# Reading a nanobody interface with a Lar family protein

The starting design is a nanobody (VHH) that sits across a helical surface and a nearby loop and strand of its target, a bacterial restriction alleviation protein of the Lar family. All structures here are models, and all outcomes are predicted from them, not measured.

Target sequence: MKKIKCISPDETFFIYKTAFSGYVCPVCGEAGLKERPYDDDGSPSFEMCTCGFEFGFDDSPLASKEAVNGIKENWKRWRVKVIEEAATNRESLKQLEANLRNINIRLAFDLIPVEIEKDEQDGTGQRR

Starting binder sequence: EVQLVESGGGLVQAGGSLRLSCVASGITFDDHLVAWYRQPPGNERDWVATIVKSNINYADSVKGRFTVSRDNAKNTLYLQMNSLEPEDTATYYCWDYVYDIWGQGTLVTVSS

The predicted pose of the binder on its target:
Amino acid sequence: MKKIKCISPDETFFIYKTAFSGYVCPVCGEAGLKERPYDDDGSPSFEMCTCGFEFGFDDSPLASKEAVNGIKENWKRWRVKVIEEAATNRESLKQLEANLRNINIRLAFDLIPVEIEKDEQDGTGQRR
Amino acid sequence: EVQLVESGGGLVQAGGSLRLSCVASGITFDDHLVAWYRQPPGNERDWVATIVKSNINYADSVKGRFTVSRDNAKNTLYLQMNSLEPEDTATYYCWDYVYDIWGQGTLVTVSS
């Protein structure tokens, strides 16, 4: 997976690209997006992932009453919903775990999402 | 400002009970993944319990003795600790996954 940096006026975040299927959903890790979910400046595609997240709507408190400030925070809120739904079915949970690895996330202690430490672009390429 | 504040810690005899609270301010965390952790003196933080909506899961060491509950009207998460043992002595923290924030902790000391 290739990690791509996006810089909006208020937030820096990352999305993932595959060589074949295009872009990966930053919420659930599914590699089925038809469009890049956010441009380099953070502008959304308005595509809806099969996990139900709509880029440009569910990440915007101006558009969605449930959304909070912060693009990454809204991804995390939605990711929790996706995990909770998948946890009712063992095969759905296994599929979700596989998808989350596409975005460097593993499920730790009782489904807690944890970023995998080997994501070097934040820490290595731009040392703090 | 987003904050979590734990309270309810103290000194208790083995076999006793305590109820810890975690109050959120600046956010509502009704549908957040929220967890209790504890750090025994001189040791690393250990996972205790996680709540996501109505789904609650416990570490094996506390299962059957500890109960998590939530009061959405007060924006508060509770940890009811029963049958306390000296090895439950730790600073207890709550943590919110969405904002990646911790409370300051509340100390629980269980004397034998």
């Amino acid at each position: 997976m290739k990690k791509i940096k996006c810089i909006s006026p208020d937030e820096t975040f990352f999305i993932y690209k595959t060589a074949f299927s295009g872009y990966v959903c930053p919420v659930c890790g599914e590699a089925g997006l038809k469009e890049r979910p956010y441009d380099d400046d953070g502008s959304p595609s308005f595509e809806m992932c099969t996990c139900g997240f709509e880029f440009g709507f569910d990440d915007s408190p101006l558009a969605s009453k449930e959304a909070v400030n912060g693009i990454k925070e809204n991804w995390k809120r939605w990711r929790v919903k996706v995990i909770e739904e998948a946890a009712t079915n063992r095969e759905s949970l296994k599929q979700l775990e596989a998808n989350l690895r596409n975005i460097n996330i593993r499920l730790a202690f009782d489904l807690i999402p944890v970023e995998i430490e080997k994501d070097e672009q934040d820490g290595t390429g731009q040392r703090r | 400002e987003v904050q979590l504040v734990e309270s309810g810690g103290g000194l208790v005899q083995a076999g006793g009970s305590l109820r810890l609270s975690c109050v959120a301010s600046g956010i509502t965390f009704d549908d957040h993944l929220v967890a209790w952790y504890r750090q025994p003196p001189g040791n690393e933080r250990d996972w205790v319990a996680t709540i996501v909506k109505s789904n609650i899961n416990y570490a094996d060491s506390v299962k059957g003795r500890f109960t998590v509950s939530r009061d959405n009207a007060k924006n508060t998460l509770y940890l009811q600790m029963n049958s306390l043992e000296p090895e439950d002595t730790a600073t207890y923290y709550c943590w919110d996954y969405v904002y990646d924030i911790w409370g300051q902790g509340t100390l629980v000391t269980v004397s034998s």

Numbering is sequential along each chain, not by an antibody scheme. On the helical side, the binder's CDR3 residues Tyr97, Val98 and Tyr99 cover target Glu73, Lys76, Arg77 and Val80. Binder Asp31 and Lys53 form salt bridges with target Arg77 and Glu84, respectively. On the other side, binder Leu33 and Trp95 meet target Ile112, while binder Trp47 and Asn57 reach the target loop around Asp110.

Each variant is compared with the reference, the best design so far, which is initially the starting design. A substitution is carried forward only if it improves on that reference.

## 1. Leu33Tyr

Q: What happens to binding when the binder carries Leu33Tyr?

A: Binding is predicted to deteriorate. In CDR1, Leu33 rests against target Val80 and Ile112. Tyrosine keeps these contacts, reaches target Pro113 and hydrogen-bonds to the backbone of Leu111, but binder Asp31 loses its salt bridge to target Arg77. The rigid ring may fit less comfortably than leucine despite touching more.

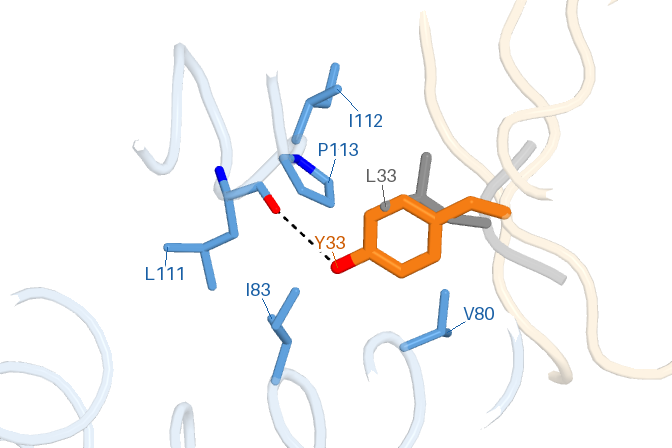
Leu33Tyr, with the old side chain in gray, the new one in orange, and target Val80, Ile83, Leu111, Ile112 and Pro113 in blue. In every panel, a dashed line is a polar contact in that particular model; the description keeps to bonds found in a majority of the models.

## 2. Tyr97Trp

Q: Does Tyr97Trp reduce the binder's affinity for the target?

A: Yes, predicted affinity falls sharply. In CDR3, Tyr97 lies against target Lys76, Val80 and Pro113 and hydrogen-bonds to Arg79, spanning helix and strand. The variant cannot be placed reliably, so its contacts are unknown. Tryptophan is larger and lacks the hydroxyl, and either difference could matter.

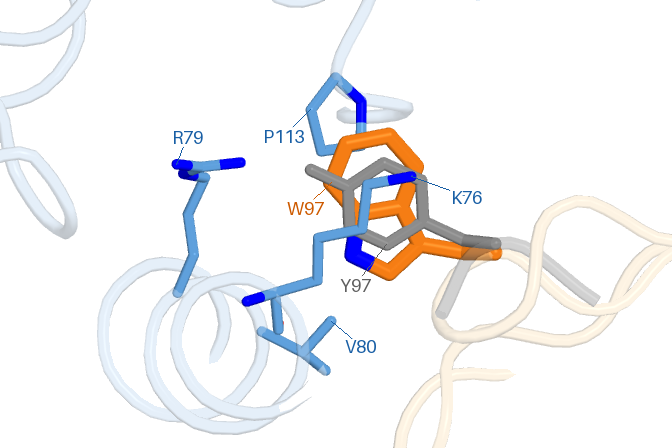
Tyr97Trp laid onto the reference pose, beside target Lys76, Arg79, Val80 and Pro113.

## 3. Asp100Gly

Q: Gain, loss or no change from Asp100Gly?

A: Essentially no change is predicted. This CDR3 position only grazes target Lys76, whether it holds aspartate or glycine. The salt bridge from binder Asp31 to target Arg77 disappears here too, which suggests that its loss alone does not explain the Leu33Tyr result.

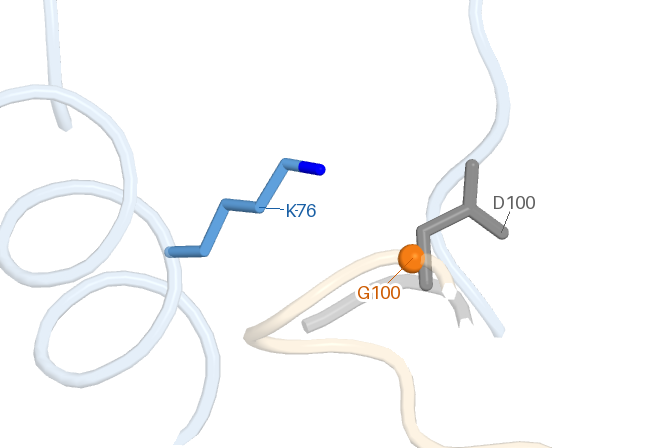
Asp100Gly beside target Lys76.

## 4. Tyr97Gln

Q: Would the Tyr97Gln variant outcompete the reference for the target?

A: No, it is expected to lose by a wide margin. No dependable binding arrangement emerges. Glutamine can form hydrogen bonds, but it probably cannot replace the broad ring that tyrosine sets against target Lys76, Val80 and Pro113.

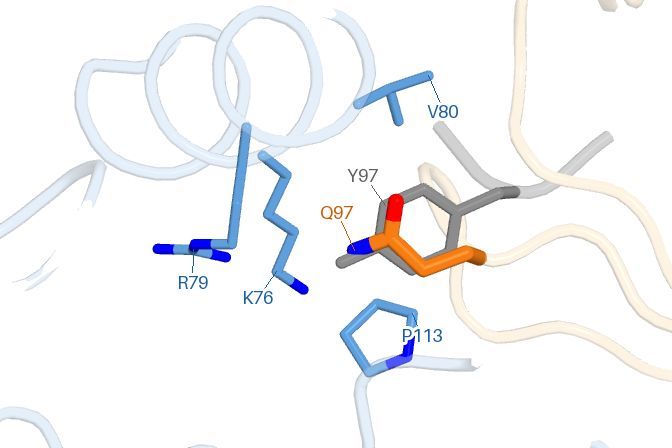
Tyr97Gln with target Lys76, Arg79, Val80 and Pro113.

## 5. Tyr97Arg

Q: Does the Tyr97Arg variant hold on to the target more tightly?

A: Seemingly not; its predicted grip loosens greatly. Its position on the target is uncertain. Arginine would bring a positive charge to where tyrosine meets target Lys76 and Arg79, so repulsion is a plausible contributor.

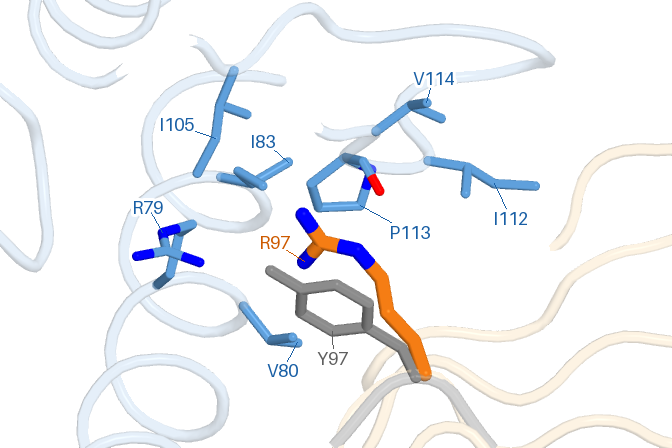
Tyr97Arg overlaid on the reference pose, among target residues including Arg79, Val80, Ile112 and Pro113.

## 6. Lys53His

Q: Is Lys53His harmful or helpful to the complex?

A: Neither; it is modeled as roughly neutral. In CDR2, the salt bridge to target Glu84 becomes a hydrogen bond. Binder Val52 gains contact with target Val80, while binder Asn57 loses its packing against target Asp110. These shifts may cancel, or the salt bridge may simply contribute little.

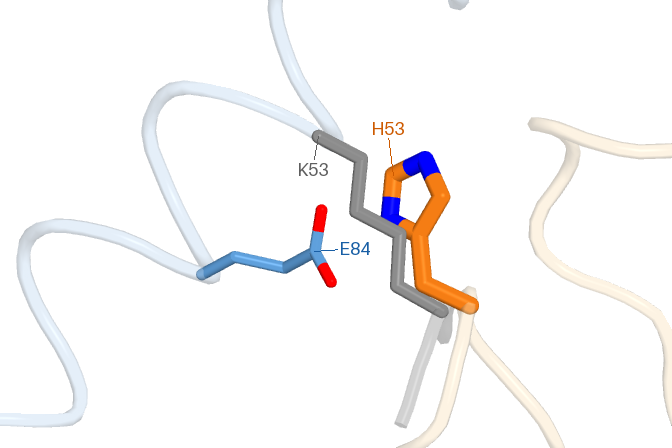
Lys53His beside target Glu84.

## 7. Tyr97Phe

Q: What happens to binding when the binder carries Tyr97Phe?

A: Predicted binding deteriorates severely, and the model gives no trustworthy placement. Phenylalanine keeps the ring and removes only the hydroxyl. This points to tyrosine's hydrogen bond with target Arg79 as important, since a ring alone appears insufficient.

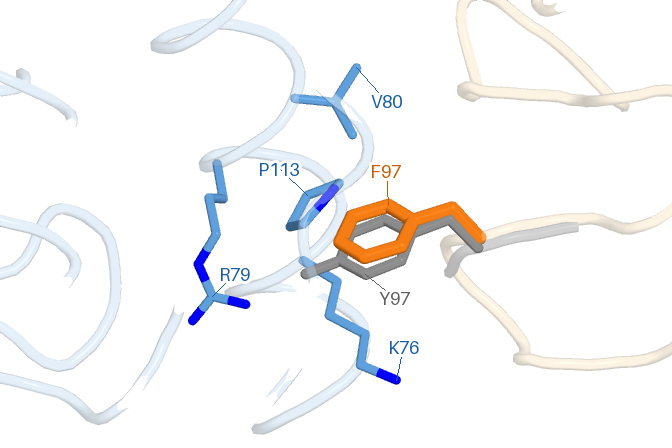
Tyr97Phe laid onto the reference pose, with target Lys76, Arg79, Val80 and Pro113.

## 8. Tyr97Asp

Q: Does Tyr97Asp reduce the binder's affinity for the target?

A: Yes, computed affinity drops steeply. A negative charge might seem suited to target Lys76 and Arg79, yet no convincing complex results. Aspartate is probably too short to reproduce tyrosine's hydrogen bond and too polar to cover target Val80 and Pro113.

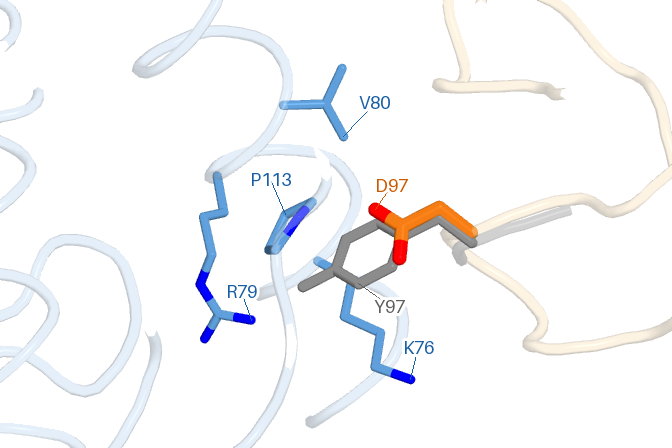
Tyr97Asp overlaid on the reference pose, near target Lys76, Arg79, Val80 and Pro113.

## 9. Leu33Phe

Q: Gain, loss or no change from Leu33Phe?

A: A predicted loss. Phenylalanine keeps leucine's contacts with target Val80 and Ile112 and adds Leu111 and Pro113, while binder Asp31 again loses its salt bridge. Because tyrosine fares similarly, the likely problem is aromatic bulk, with or without a hydroxyl.

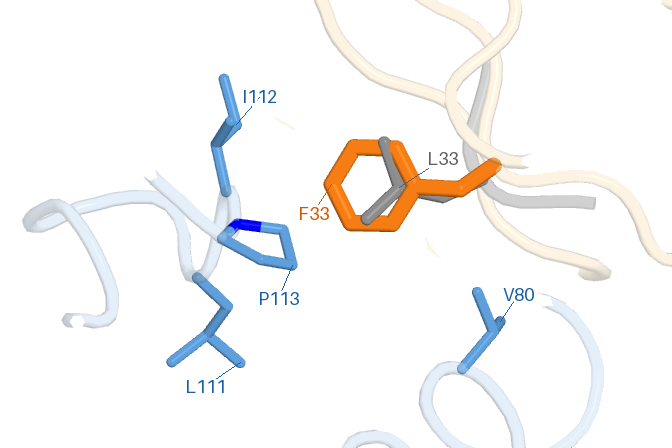
Leu33Phe with target Val80, Leu111, Ile112 and Pro113.

## 10. Asn55Ser

Q: Would the Asn55Ser variant outcompete the reference?

A: Plausibly not; they are predicted to be evenly matched. Asn55 in CDR2 only brushes target Glu84, and serine makes no consistent contact. Exchanging small, neutral polar residues at this edge appears to matter little.

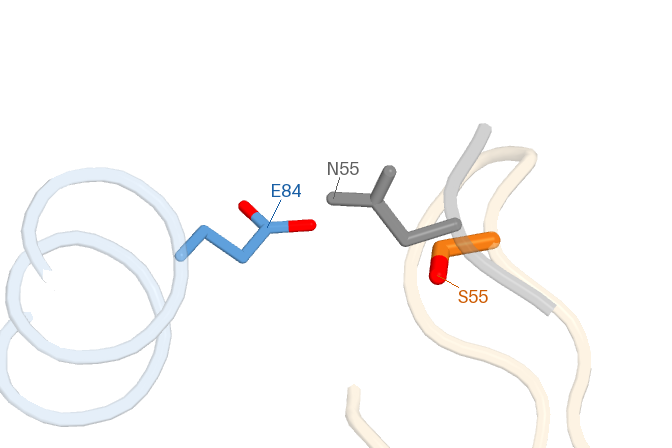
Asn55Ser beside target Glu84.

## 11. Val98Trp

Q: Does the Val98Trp variant hold on to the target more tightly?

A: No, its modeled grip is far looser. Val98 in CDR3 nestles against target Glu73, Lys76 and Arg77, whose side chains have nonpolar stems beneath their charged tips. The variant has no reliable placement, perhaps because tryptophan is too large to sit this close to the helix.

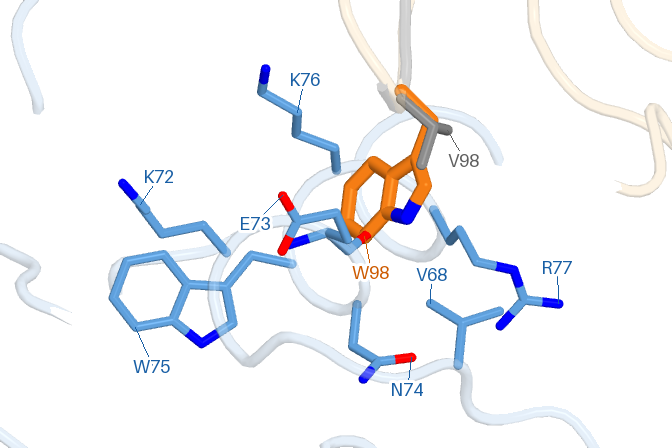
Val98Trp laid onto the reference pose, among target residues including Glu73, Lys76 and Arg77.

## 12. Asn55Asp

Q: Is Asn55Asp harmful or helpful to the complex?

A: It is predicted to be very harmful, and the binding geometry becomes uncertain. Aspartate resembles asparagine in shape but would put a negative charge near target Glu84. Since neutral serine is tolerated, repulsion is a reasonable inference, even at a position with so little direct contact.

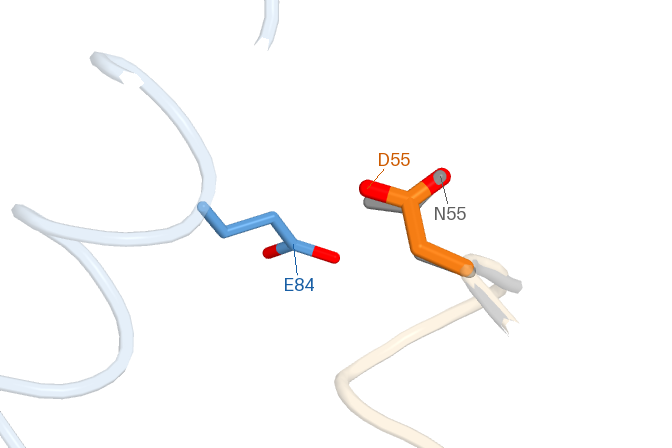
Asn55Asp overlaid on the reference pose, beside target Glu84.

## 13. Asn57Ile

Q: What happens to binding when the binder carries Asn57Ile?

A: Binding is predicted to improve. Asn57 in CDR2 touches and hydrogen-bonds to target Asp110. Isoleucine gives up that bond but still touches Asp110 and also reaches target Leu111, while binder Trp47 loses contact with Asp110. The new hydrophobic contact may be worth more than a hydrogen bond that competes with water. This variant becomes the reference.

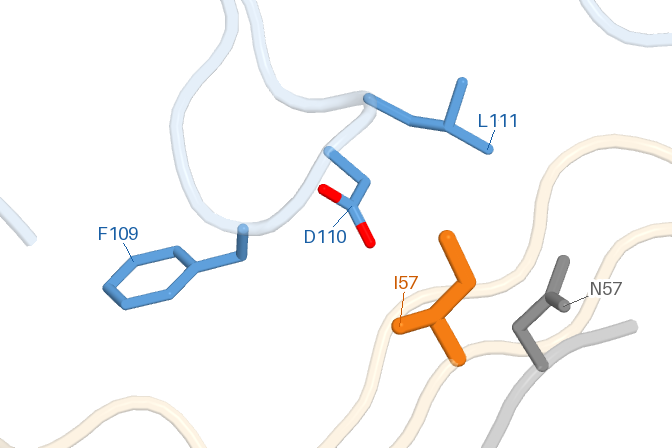
Asn57Ile with target Phe109, Asp110 and Leu111.

## 14. Lys53Gly

Q: Does Lys53Gly reduce the binder's affinity for the target?

A: No, predicted affinity increases. In the current reference, Lys53 leans on target Glu84 without its earlier salt bridge, and glycine hardly reaches that residue. The gains lie elsewhere: binder Tyr37 meets target Ile112, binder Trp47 regains target Asp110, and binder Thr50 hydrogen-bonds to the Asp110 backbone. Losing the long side chain, or gaining backbone freedom, may let the binder settle against the loop and strand. The reference now carries Asn57Ile and Lys53Gly.

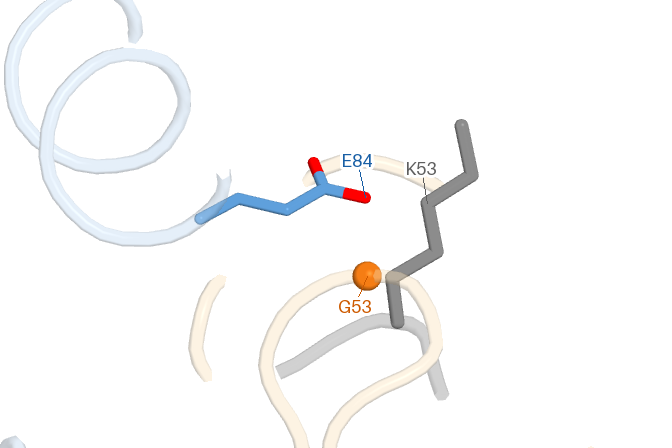
Lys53Gly beside target Glu84.

## 15. Tyr97Glu

Q: Gain, loss or no change from Tyr97Glu?

A: A large predicted loss, with no well-defined complex. Glutamate reaches farther than aspartate and could in principle pair with target Arg79. That apparently does not replace tyrosine's combination of a hydrogen bond and ring contacts with target Lys76, Val80 and Pro113.

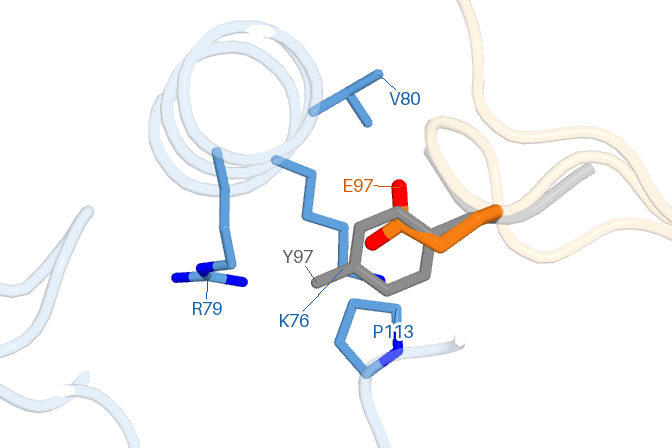
Tyr97Glu laid onto the reference pose, with target Lys76, Arg79, Val80 and Pro113.

## 16. Val98Leu

Q: Would the Val98Leu variant outcompete the reference?

A: No, it is expected to lose. Leucine stays against target Lys76 and Arg77, but both it and binder Tyr99 lose their packing with target Glu73, and binder Val52 leaves target Leu111. In return, binder Tyr97 and Leu98 form backbone hydrogen bonds with Lys76, Tyr99 hydrogen-bonds to Arg77, and binder Asn55 meets target Ala87. Leucine's shape may shift CDR3 at a cost these additions do not repay.

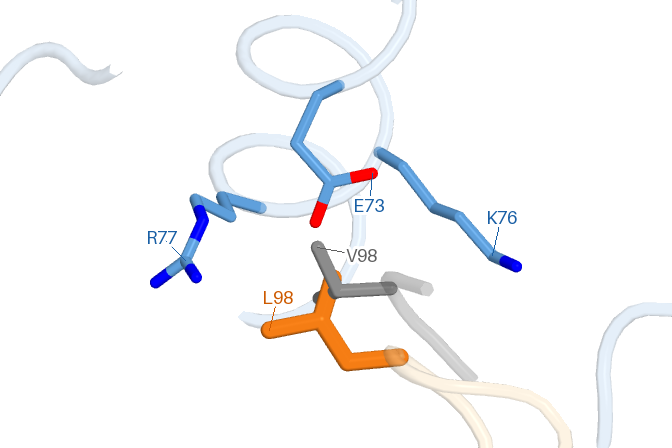
Val98Leu with target Glu73, Lys76 and Arg77.

## 17. Val52Lys

Q: Does the Val52Lys variant hold on to the target more tightly?

A: No, its computed grip weakens greatly. In the reference, Val52 of CDR2 touches target Glu84 and Leu111. Lysine retains only Glu84, without a salt bridge. Binder Ile57 slips from target Leu111 to Asp110, and binder Tyr37 and Thr50 lose their contacts, although binder Tyr97 gains a backbone hydrogen bond with target Lys76. The long, charged side chain probably disrupts the hydrophobic fit around Leu111.

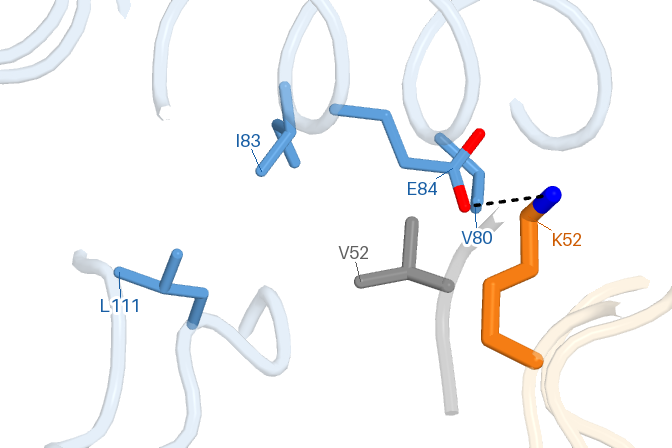
Val52Lys with target Val80, Ile83, Glu84 and Leu111.

## 18. Val98Ile

Q: Is Val98Ile harmful or helpful to the complex?

A: Neither; the prediction is roughly neutral, so valine stays. Isoleucine preserves the contacts with target Glu73, Lys76 and Arg77. Binder Tyr97 and Ile98 add backbone hydrogen bonds with Lys76, and binder Tyr99 hydrogen-bonds to Glu73 and Arg77, while binder Val52 loses target Leu111. Like valine, isoleucine branches next to the backbone, which may be why it keeps Glu73 where leucine does not.

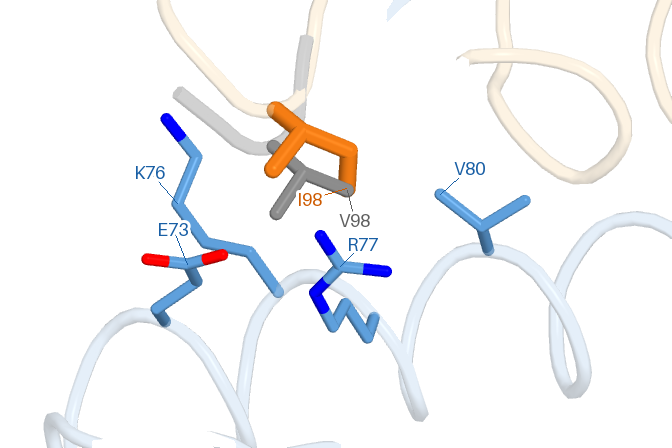
Val98Ile with target Glu73, Lys76, Arg77 and Val80.

## 19. Leu33Tyr

Q: What happens to binding when Leu33Tyr joins Asn57Ile and Lys53Gly?

A: Predicted binding deteriorates sharply. Beyond leucine's contacts with target Val80 and Ile112, tyrosine touches Ile83, Leu111 and Pro113 and hydrogen-bonds to the backbones of Leu111 and Ile112. These contacts do not explain the decline, though crowding by the ring would fit every aromatic variant at this position.

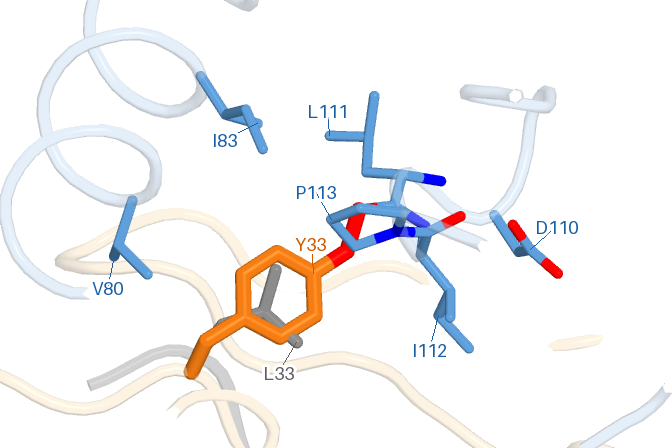
Leu33Tyr among target Val80, Ile83, Asp110, Leu111, Ile112 and Pro113.

## What the target wants

The best design carries Lys53Gly and Asn57Ile. It is predicted to bind far better than the starting design, and its interface is modeled with confidence.

Final binder sequence: EVQLVESGGGLVQAGGSLRLSCVASGITFDDHLVAWYRQPPGNERDWVATIVGSNIIYADSVKGRFTVSRDNAKNTLYLQMNSLEPEDTATYYCWDYVYDIWGQGTLVTVSS

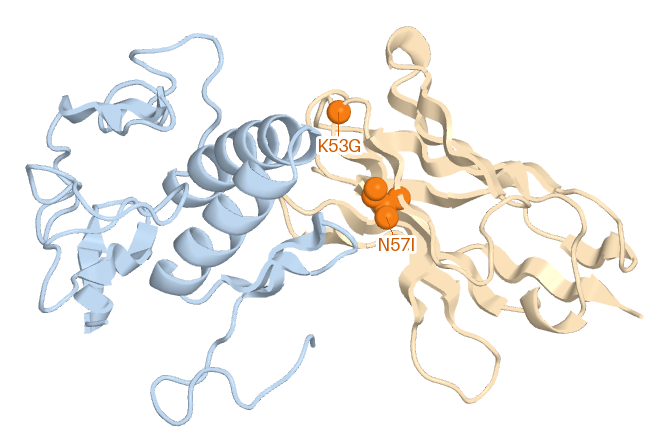
The final complex, with the target in pale blue, the binder in pale orange, and the Lys53Gly and Asn57Ile substitutions as orange spheres.

Along the target helix, the predictions favor tyrosine at binder position 97, apparently for both its ring and its hydrogen bond to target Arg79. Every replacement tried fares far worse. Binder position 98 suits valine or isoleucine against target Glu73, Lys76 and Arg77, while leucine and especially tryptophan are disfavored.

Toward the strand, the predictions favor aliphatic side chains: binder Leu33 against target Val80 and Ile112, and binder Val52 and Ile57 against target Leu111. Glycine at binder position 53 seems to help Tyr37, Trp47 and Thr50 engage the target's loop and strand.

On the binder, the predictions argue against aromatic rings at 33, lysine at 52 and a negative charge at 55. Overall, they favor a close fit across helix and strand, and extra contacts or hydrogen bonds do not by themselves improve predicted binding.